# Mutating a minibinder against a DUF3822 family protein from Aquirufa

Target sequence: MEPTNLAETLHLRLNAENFREQLLAHPKKDNRITSVHIEISNEYFLLIPNTFDSPTFRLGFLEKALGENALVGKEIQQQAIATEDATLIFLVPSDWKDHISAHFAYAKISYTHSLASCLLNNDQQLNLLIQGKLAFASLYQGNKLQLANVFRFESAIELAFYLQSIRDAFSLNWTLYPPLLVAESEEIADASLYQIPYVQS

Starting binder: SSYFLDDRPFSRAPSLKYILEVIGELMAKGELTPEEAKAYLREAFPGMSDEEIDEKVEETEEEYRAKLAEELEEEQ

In silico complex, binder last:
Amino acid sequence: MEPTNLAETLHLRLNAENFREQLLAHPKKDNRITSVHIEISNEYFLLIPNTFDSPTFRLGFLEKALGENALVGKEIQQQAIATEDATLIFLVPSDWKDHISAHFAYAKISYTHSLASCLLNNDQQLNLLIQGKLAFASLYQGNKLQLANVFRFESAIELAFYLQSIRDAFSLNWTLYPPLLVAESEEIADASLYQIPYVQS
Amino acid sequence: SSYFLDDRPFSRAPSLKYILEVIGELMAKGELTPEEAKAYLREAFPGMSDEEIDEKVEETEEEYRAKLAEELEEEQ
Repeated sequence: MEPTNLAETLHLRLNAENFREQLLAHPKKDNRITSVHIEISNEYFLLIPNTFDSPTFRLGFLEKALGENALVGKEIQQQAIATEDATLIFLVPSDWKDHISAHFAYAKISYTHSLASCLLNNDQQLNLLIQGKLAFASLYQGNKLQLANVFRFESAIELAFYLQSIRDAFSLNWTLYPPLLVAESEEIADASLYQIPYVQS
Repeated sequence: SSYFLDDRPFSRAPSLKYILEVIGELMAKGELTPEEAKAYLREAFPGMSDEEIDEKVEETEEEYRAKLAEELEEEQ
């Protein structure tokens, strides 16, 4: 069948709002698509030390953080974060994995999480990845990871409050190190709240 | 990596306290032995003495067995 010189690799960033649209943008069972990298954008994750990266501990940590019922119908995925000697563990709905595997039947499927895309060692600079109503944030100070989290916001005012709280908690200097919006972040658009200088990556 | 050694504001990473809570629940369910728990803690926190690790595991085991017993009584 078609030689590998026509093979295609897809990169998809998926959330609950865009899941169906993103899959439908590509033909089902297209044998030219041989690799699909799925980036999951949700708030159901933890960053754990590699020491505890085992099935028993992954389950224990996520059940404690989210409650046992939150794991029903979900599968645990892992992504190594080598720079932190850690593993990012996160939930993916089982029916999503089933649909993805069926849709891209000839592809190797890999799963990553949006928090990992935000872990950029830009010392003293707050990194932001904005996806829908989620703001993934990371911060390094003294070349050590100090913040790795997500904030759900319903308005630009709420997001501005979270960002100012981070600035105060870590004594950040946004004149010298303005927050960085990582690639494919949605813009923070509201002139009345645009007191936060930021740069696009 | 020191990221996991302190309680951190704004973080989605477990603290030592949170790790001990998970360890305690697993030991109470019989899914982790105290010896295994000590081994995990020694690897994760090399700055902790063997005596401190022993103490934390024993305290955690007692606490979570008591919590499980209370939960079973309430369900009856």

Every structure here, and every gain, loss or unchanged result, is a computational estimate rather than a measurement.

## 1. Phe10Tyr, Arg12Glu, Glu21Ala, Ala44Arg

The model suggests that these four mutations leave affinity far lower than in the template (the best design so far, here the starting binder). The mutant cannot be placed reliably, so only the old contacts offer clues. Binder Arg12 hydrogen-bonds to target Glu43 and Asn149, and binder Glu21 forms a salt bridge with target Lys64. Reversing one charge and removing the other could both hurt, as could a bulky arginine beside target Phe52.

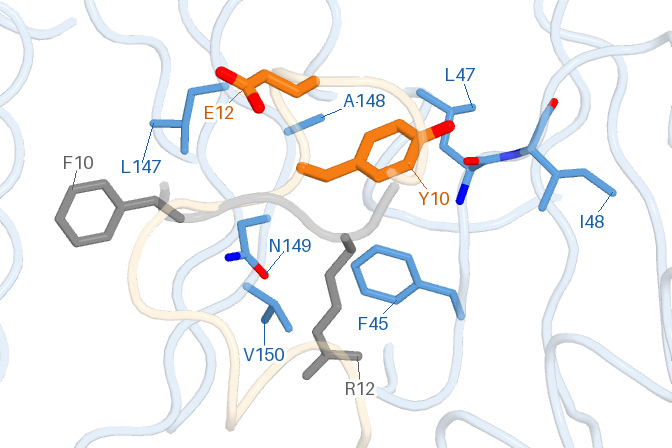
Phe10Tyr and Arg12Glu laid onto the earlier pose near target Phe45, Leu47 and Asn149, with old side chains gray, new ones orange and target residues blue. In every panel, a dashed line is a polar contact in that particular model; the text goes by what most predictions agree on, which may be fewer bonds.

## 2. Tyr3Trp, Phe10Tyr, Val22Leu, Ala44Ser

If these are applied to the template, predicted binding stays about flat. Binder Trp3 gives up a hydrogen bond to the target's Ala148 backbone, while Ser44 gains one to target Thr51. Tyr10 covers less of the hydrophobic patch around target Phe170, and Leu22 trades target Lys64 for Phe57. Gains and losses may cancel, and the template stays.

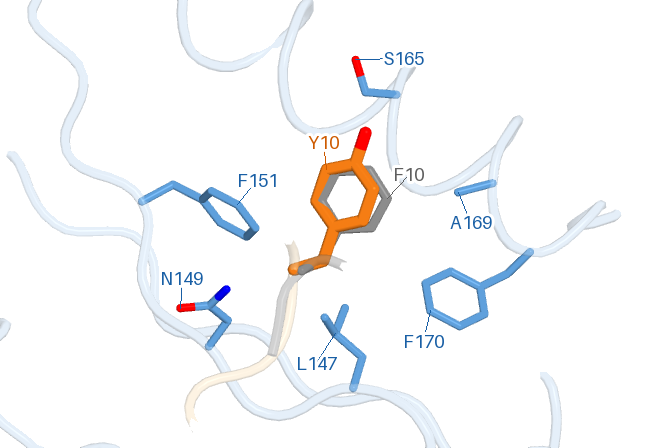
Phe10Tyr with target Leu147, Phe151, Ala169 and Phe170.

## 3. Phe10Trp, Arg12Tyr, Ile23Gln, Glu43Gln

Introducing this set lowers predicted affinity. The binder shifts, and its Trp10 leaves the hydrophobic patch, only grazing target Leu46. Tyr12 lies against target Leu47, Glu84 and Leu145 without any of arginine's hydrogen bonds. Both new glutamines keep their predecessors' partners, which makes the loop mutations the likelier cause.

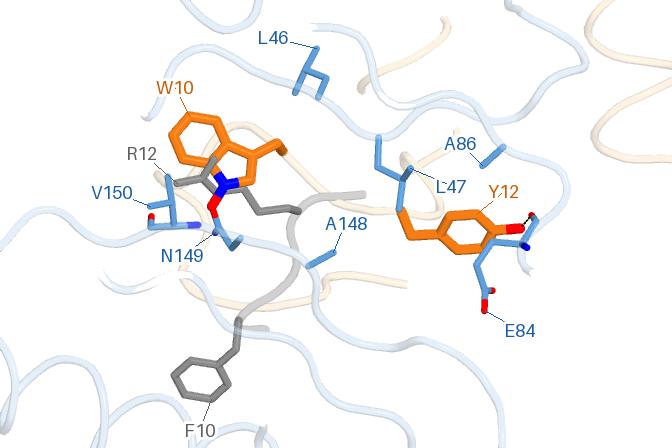
Arg12Tyr and Phe10Trp near target Leu46, Leu47 and Glu84, with the old binder laid onto the new pose.

## 4. Val22Ala, Glu31Ala

Modelled affinity ends up far below the template's, with no dependable binding arrangement. Val22, on the binder's first helix, normally fits against target Gly60, Phe61 and Lys64, and alanine may be too small to fill that space. Binder Glu31 only brushes target Thr56, but its loss could also contribute.

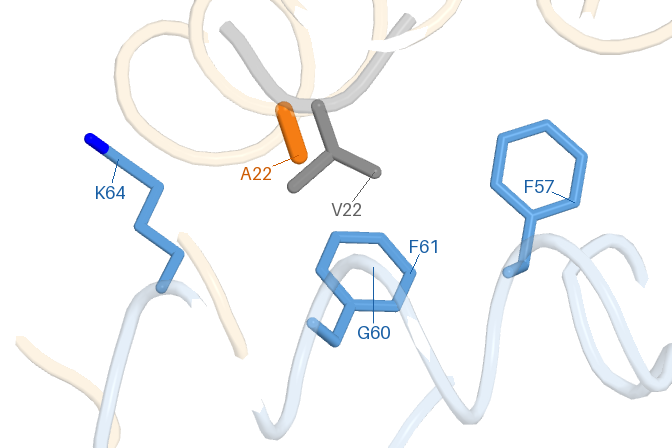
Val22Ala with target Phe57, Gly60, Phe61 and Lys64.

## 5. Ala13Phe, Glu43His

With this pair, binding is expected to go down. Binder Phe13 reaches target Leu47 and Leu145, and His43 still meets target Thr51. However, binder Arg8 and Arg12 lose hydrogen bonds to the backbone of those same leucines. The large ring may gain its contacts by prying the loop out of position.

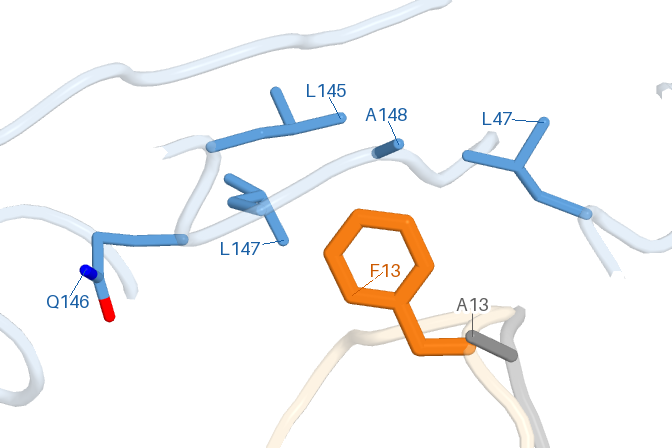
Ala13Phe with target Leu47 and Leu145 through Ala148.

## 6. Arg12Ile, Val22His

These two mutations reduce computed affinity. Binder Ile12 makes only glancing contact with target Leu47 and Ala86, and arginine's hydrogen-bond network is gone. The binder shifts, pulling its Phe10 away from target Leu147 and Asn149. His22 remains against target Gly60 and Phe61, so I suspect the missing arginine more, though burying a polar ring may cost something too.

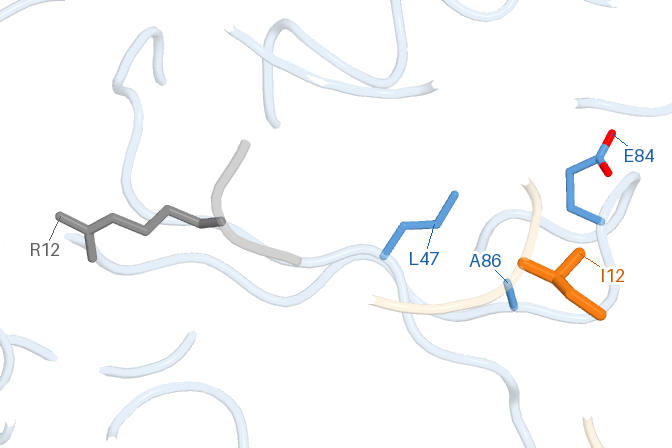
Arg12Ile near target Leu47, Glu84 and Ala86, with the old binder laid onto the new pose.

## 7. Tyr3Arg, Leu26Arg

The model puts this mutant's affinity far lower, and it cannot settle on a convincing complex. In the template, Tyr3 rests against target Leu145 and Gln146, and Leu26 against target Thr56 and Phe57. Both sites are partly greasy and probably suit a charged side chain poorly, but the two effects cannot be separated.

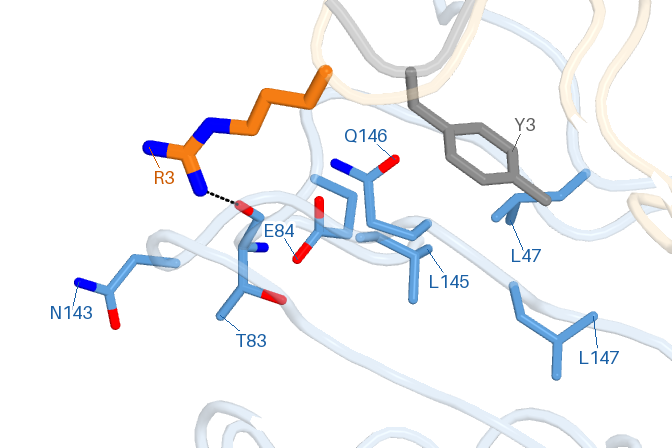
Tyr3Arg with target Leu47, Glu84, Leu145 and Gln146.

## 8. Tyr18Leu

If Tyr18Leu is applied, predicted binding goes up. On the binder's first helix, leucine keeps tyrosine's contacts with target Phe61 and Lys64 but drops its hydrogen bonds to the target backbone. Elsewhere, binder Phe10 gains target Ile166, while several contacts disappear, including binder Glu21's salt bridge.

The contacts alone don't explain the gain. Leucine favors helices and may seat more easily without a hydroxyl to accommodate. This mutant becomes the template.

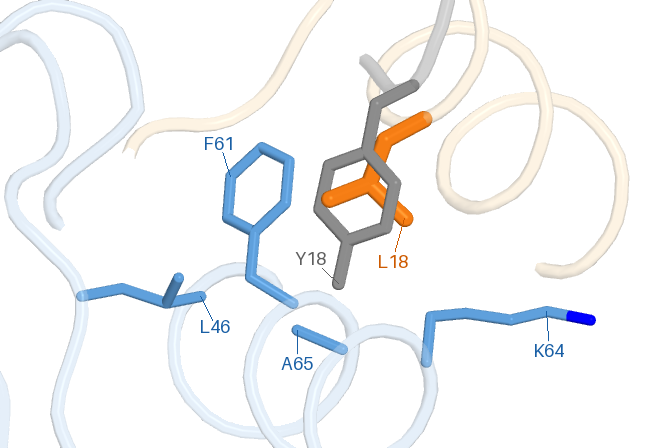
Tyr18Leu with target Leu46, Phe61, Lys64 and Ala65.

## 9. Phe4Trp, Arg8Tyr

Introducing these two loop mutations raises predicted affinity. Binder Trp4 offers a larger ring to the same target residues, Leu47, Ile48 and Pro49. Binder position 8 exchanges a hydrogen bond to target Gln146 for contact with Leu145. Either could help by covering more hydrophobic surface, and both join the template.

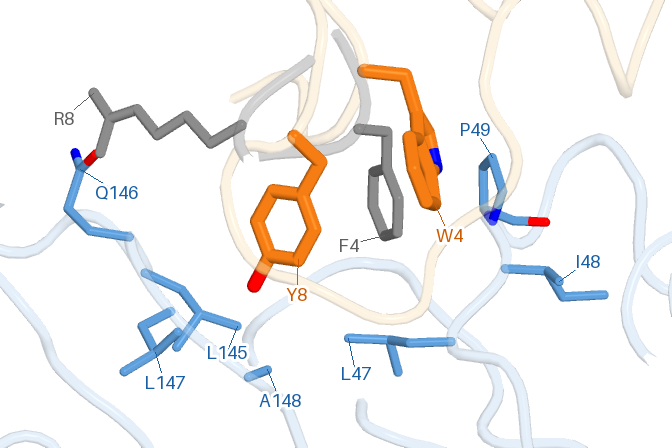
Phe4Trp and Arg8Tyr with target Leu47, Ile48, Pro49, Leu145 and Gln146.

## 10. Leu26Phe

The model suggests that Leu26Phe leaves affinity lower than before. The ring meets the same target residues as leucine, Thr56 and Phe57, and binder Val22 and Ile23 even gain contacts. Nothing there accounts for the drop, though the rigid ring may fit less comfortably. Leucine stays.

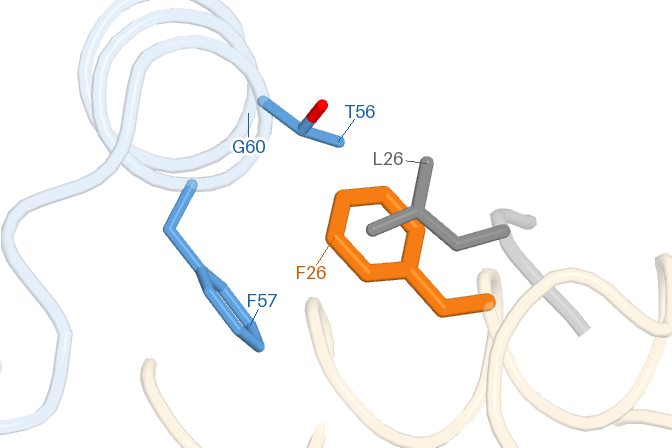
Leu26Phe with target Thr56, Phe57 and Gly60.

## 11. Ser11Asn, Ala13Val, Glu25Asp, Ala44Val

With these four in place, binding is expected to improve. Binder Val13 sits more firmly against target Leu47, and Val44 touches target Thr51 as well as Phe52. Asp25 preserves the salt bridge to target Lys64, although Asn11 loses serine's hydrogen bond to target Ala148.

The loop also rearranges: binder Tyr8 takes over target Phe170 from Phe10, and Arg12 gains a hydrogen bond to the target's Phe45 backbone. Modest hydrophobic growth may be what helps, but no mutation is isolated. All four are carried forward.

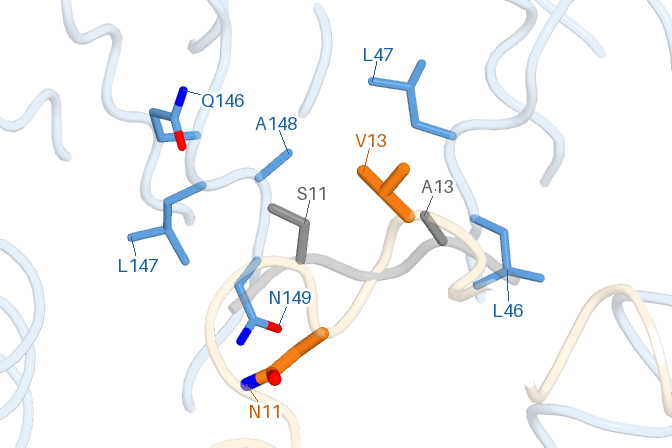
Ser11Asn and Ala13Val with target Leu46, Leu47, Ala148 and Asn149.

## 12. Glu31Asp, Tyr40Trp

This pair sharply lowers computed affinity. Binder Trp40 keeps tyrosine's target partners, Thr51, Phe52 and Phe57, and Asp31 merely loses a faint contact with target Thr56. That hardly explains so large a drop. Tryptophan may crowd the site, or Glu31, also changed in mutant 4, may matter to the binder's own shape.

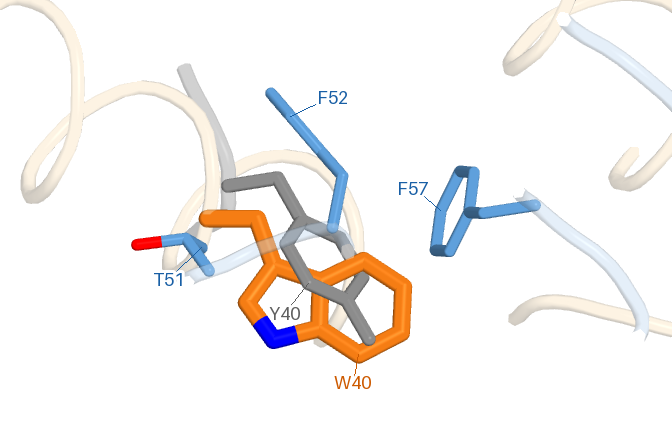
Tyr40Trp with target Thr51, Phe52 and Phe57.

## 13. Leu5Phe, Tyr8Gln

Modelled affinity stays about where it was. Binder Gln8 abandons target Leu147, Ala169 and Phe170, but Phe5 picks up target Leu145 and binder Phe10 returns to Phe170. Other rings in the loop seem able to compensate for the tyrosine. The template is unchanged.

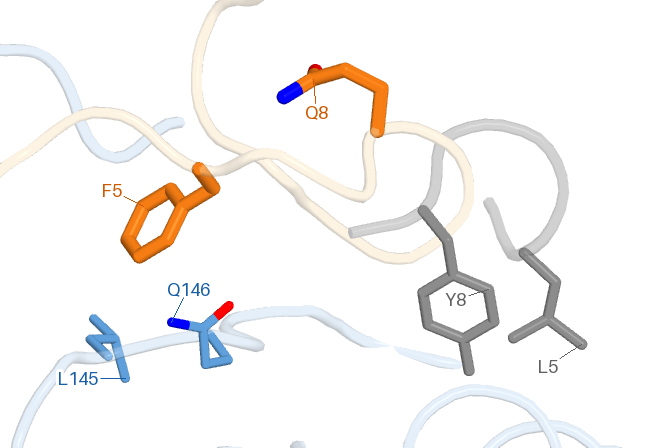
Leu5Phe and Tyr8Gln near target Leu145 and Gln146, with the old binder laid onto the new pose.

## 14. Asn11Val, Pro14Leu

If these are applied, predicted binding falls steeply. Both side chains gain contacts: Val11 with target Gln146 and Leu147, and Leu14 with target Pro49 and Phe52. Meanwhile, binder Arg12 loses its hydrogen bond to target Phe45, and binder Tyr8 is again replaced by Phe10 at target Phe170. The added hydrophobic bulk may distort the loop around the arginine.

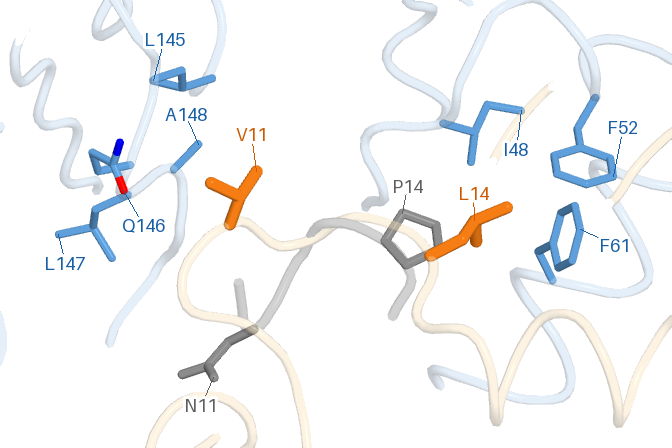
Pro14Leu and Asn11Val with target Ile48, Phe52, Phe61, Gln146 and Leu147.

## 15. Phe10Gly, Tyr40Lys

Introducing these mutations increases predicted affinity. Binder Phe10 has no stable target contact in this template, so removing it probably costs little, and glycine may relax the loop. Binder Pro14 now also reaches target Leu46 and Leu47.

On the binder's second helix, Lys40 keeps contact with target Thr51, Phe52 and Phe57 and adds a hydrogen bond to the Thr51 backbone. Lysine suits such a spot because it has a greasy stem and a polar tip. Either mutation could be responsible, and both enter the template.

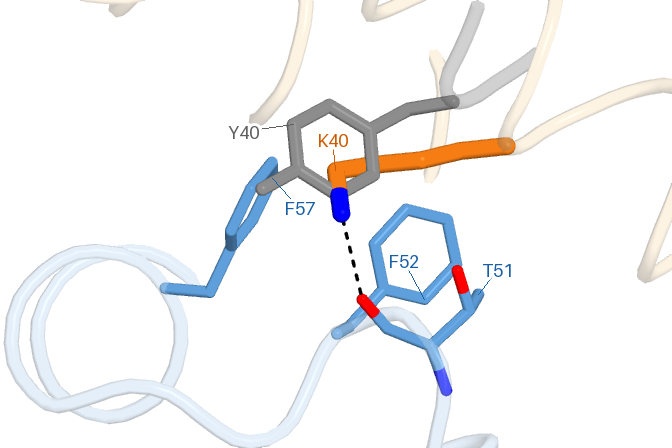
Tyr40Lys with target Thr51, Phe52 and Phe57.

## 16. Pro14Val, Glu75Ala

The model suggests that this pair leaves affinity roughly unchanged. Binder Val14 fills much the same site as proline and forms a backbone hydrogen bond with target Leu47. Perhaps offsetting that, binder Tyr8 loses its hold on target Ser165 and Ile166. Binder position 75 stays clear of the target, and neither mutation is kept.

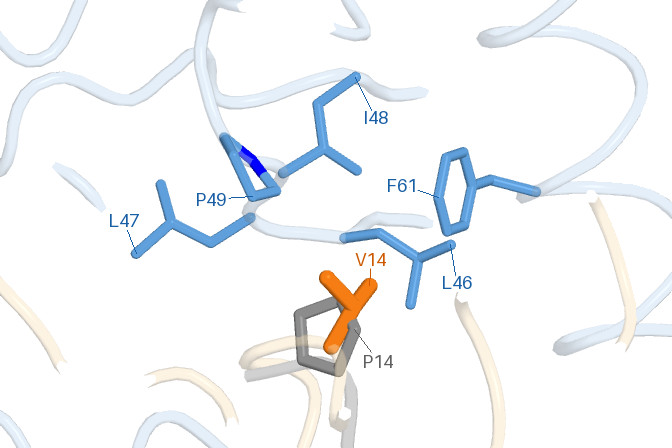
Pro14Val with target Leu46 through Pro49 and Phe61.

## 17. Tyr3Phe, Leu18Arg, Ile23Met, Val44Met

With this set, binding is expected to weaken. Binder Phe3 is as marginal as the tyrosine was, and both methionines keep the old contacts, with Met23 adding target Phe57. Arg18 puts a positive charge beside target Lys64, and binder Pro14 loses target Leu46 and Leu47. Repulsion or a displaced loop could explain the decline.

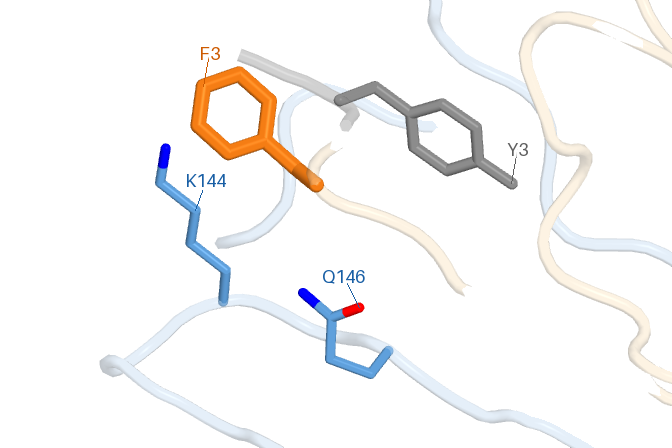
Tyr3Phe near target Lys144 and Gln146, with the old binder laid onto the new pose.

## 18. Leu26Phe, Glu55Arg

Adding these two keeps computed affinity about level. Binder Phe26 again meets target Thr56 and Phe57, while Arg55 makes no lasting contact. Binder Leu18 gains target Leu46, but Pro14 and Val44 lose contacts. The milder result than in mutant 10 could reflect Arg55 or the newer template, which stays as it is.

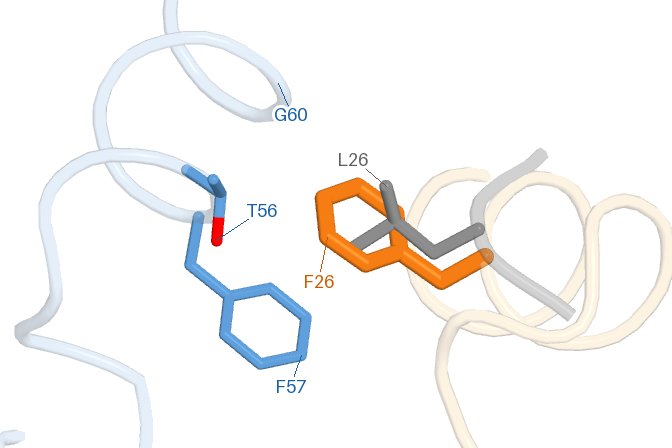
Leu26Phe with target Thr56, Phe57 and Gly60.

## What the target wants from a binder

The best design is mutant 15, with a confidently modelled interface and far better predicted binding than the start. It carries Phe4Trp, Arg8Tyr, Phe10Gly, Ser11Asn, Ala13Val, Tyr18Leu, Glu25Asp, Tyr40Lys and Ala44Val.

Final binder: SSYWLDDYPGNRVPSLKLILEVIGDLMAKGELTPEEAKAKLREVFPGMSDEEIDEKVEETEEEYRAKLAEELEEEQ

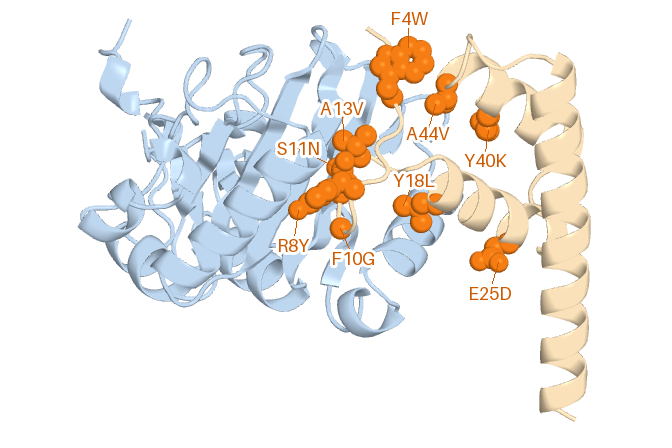
The final complex, with the target pale blue, the binder pale orange and side chains that differ from the start as orange spheres.

The predictions favor a binder loop running along the target's strands, anchored by Arg12 hydrogen-bonding to the backbone of target Glu43, Phe45, Leu47 and Ala148. Every mutant replacing that arginine does worse, though always alongside other mutations. The loop also appears to need an aromatic ring for the patch around target Leu147 and Phe170, finally supplied by Tyr8, and compact hydrophobic residues at 13 and 14.

On the binder's helices, the predictions favor aliphatic residues at 18, 19, 22, 23, 26 and 44 against the surface around target Phe52, Phe57 and Phe61. An acid at 25 pairs with target Lys64, and lysine at 40 reaches the target's Thr51 backbone.

Mutants with arginine at 18, 26 or 44, alanine at 22, tryptophan at 40, extra bulk at 13 or 14, or a replacement for Glu31 all fare worse in the model. These come from combined mutations, so treat them as warnings. Above all, the predictions argue against gaining hydrophobic contact at the expense of the loop's hydrogen bonds.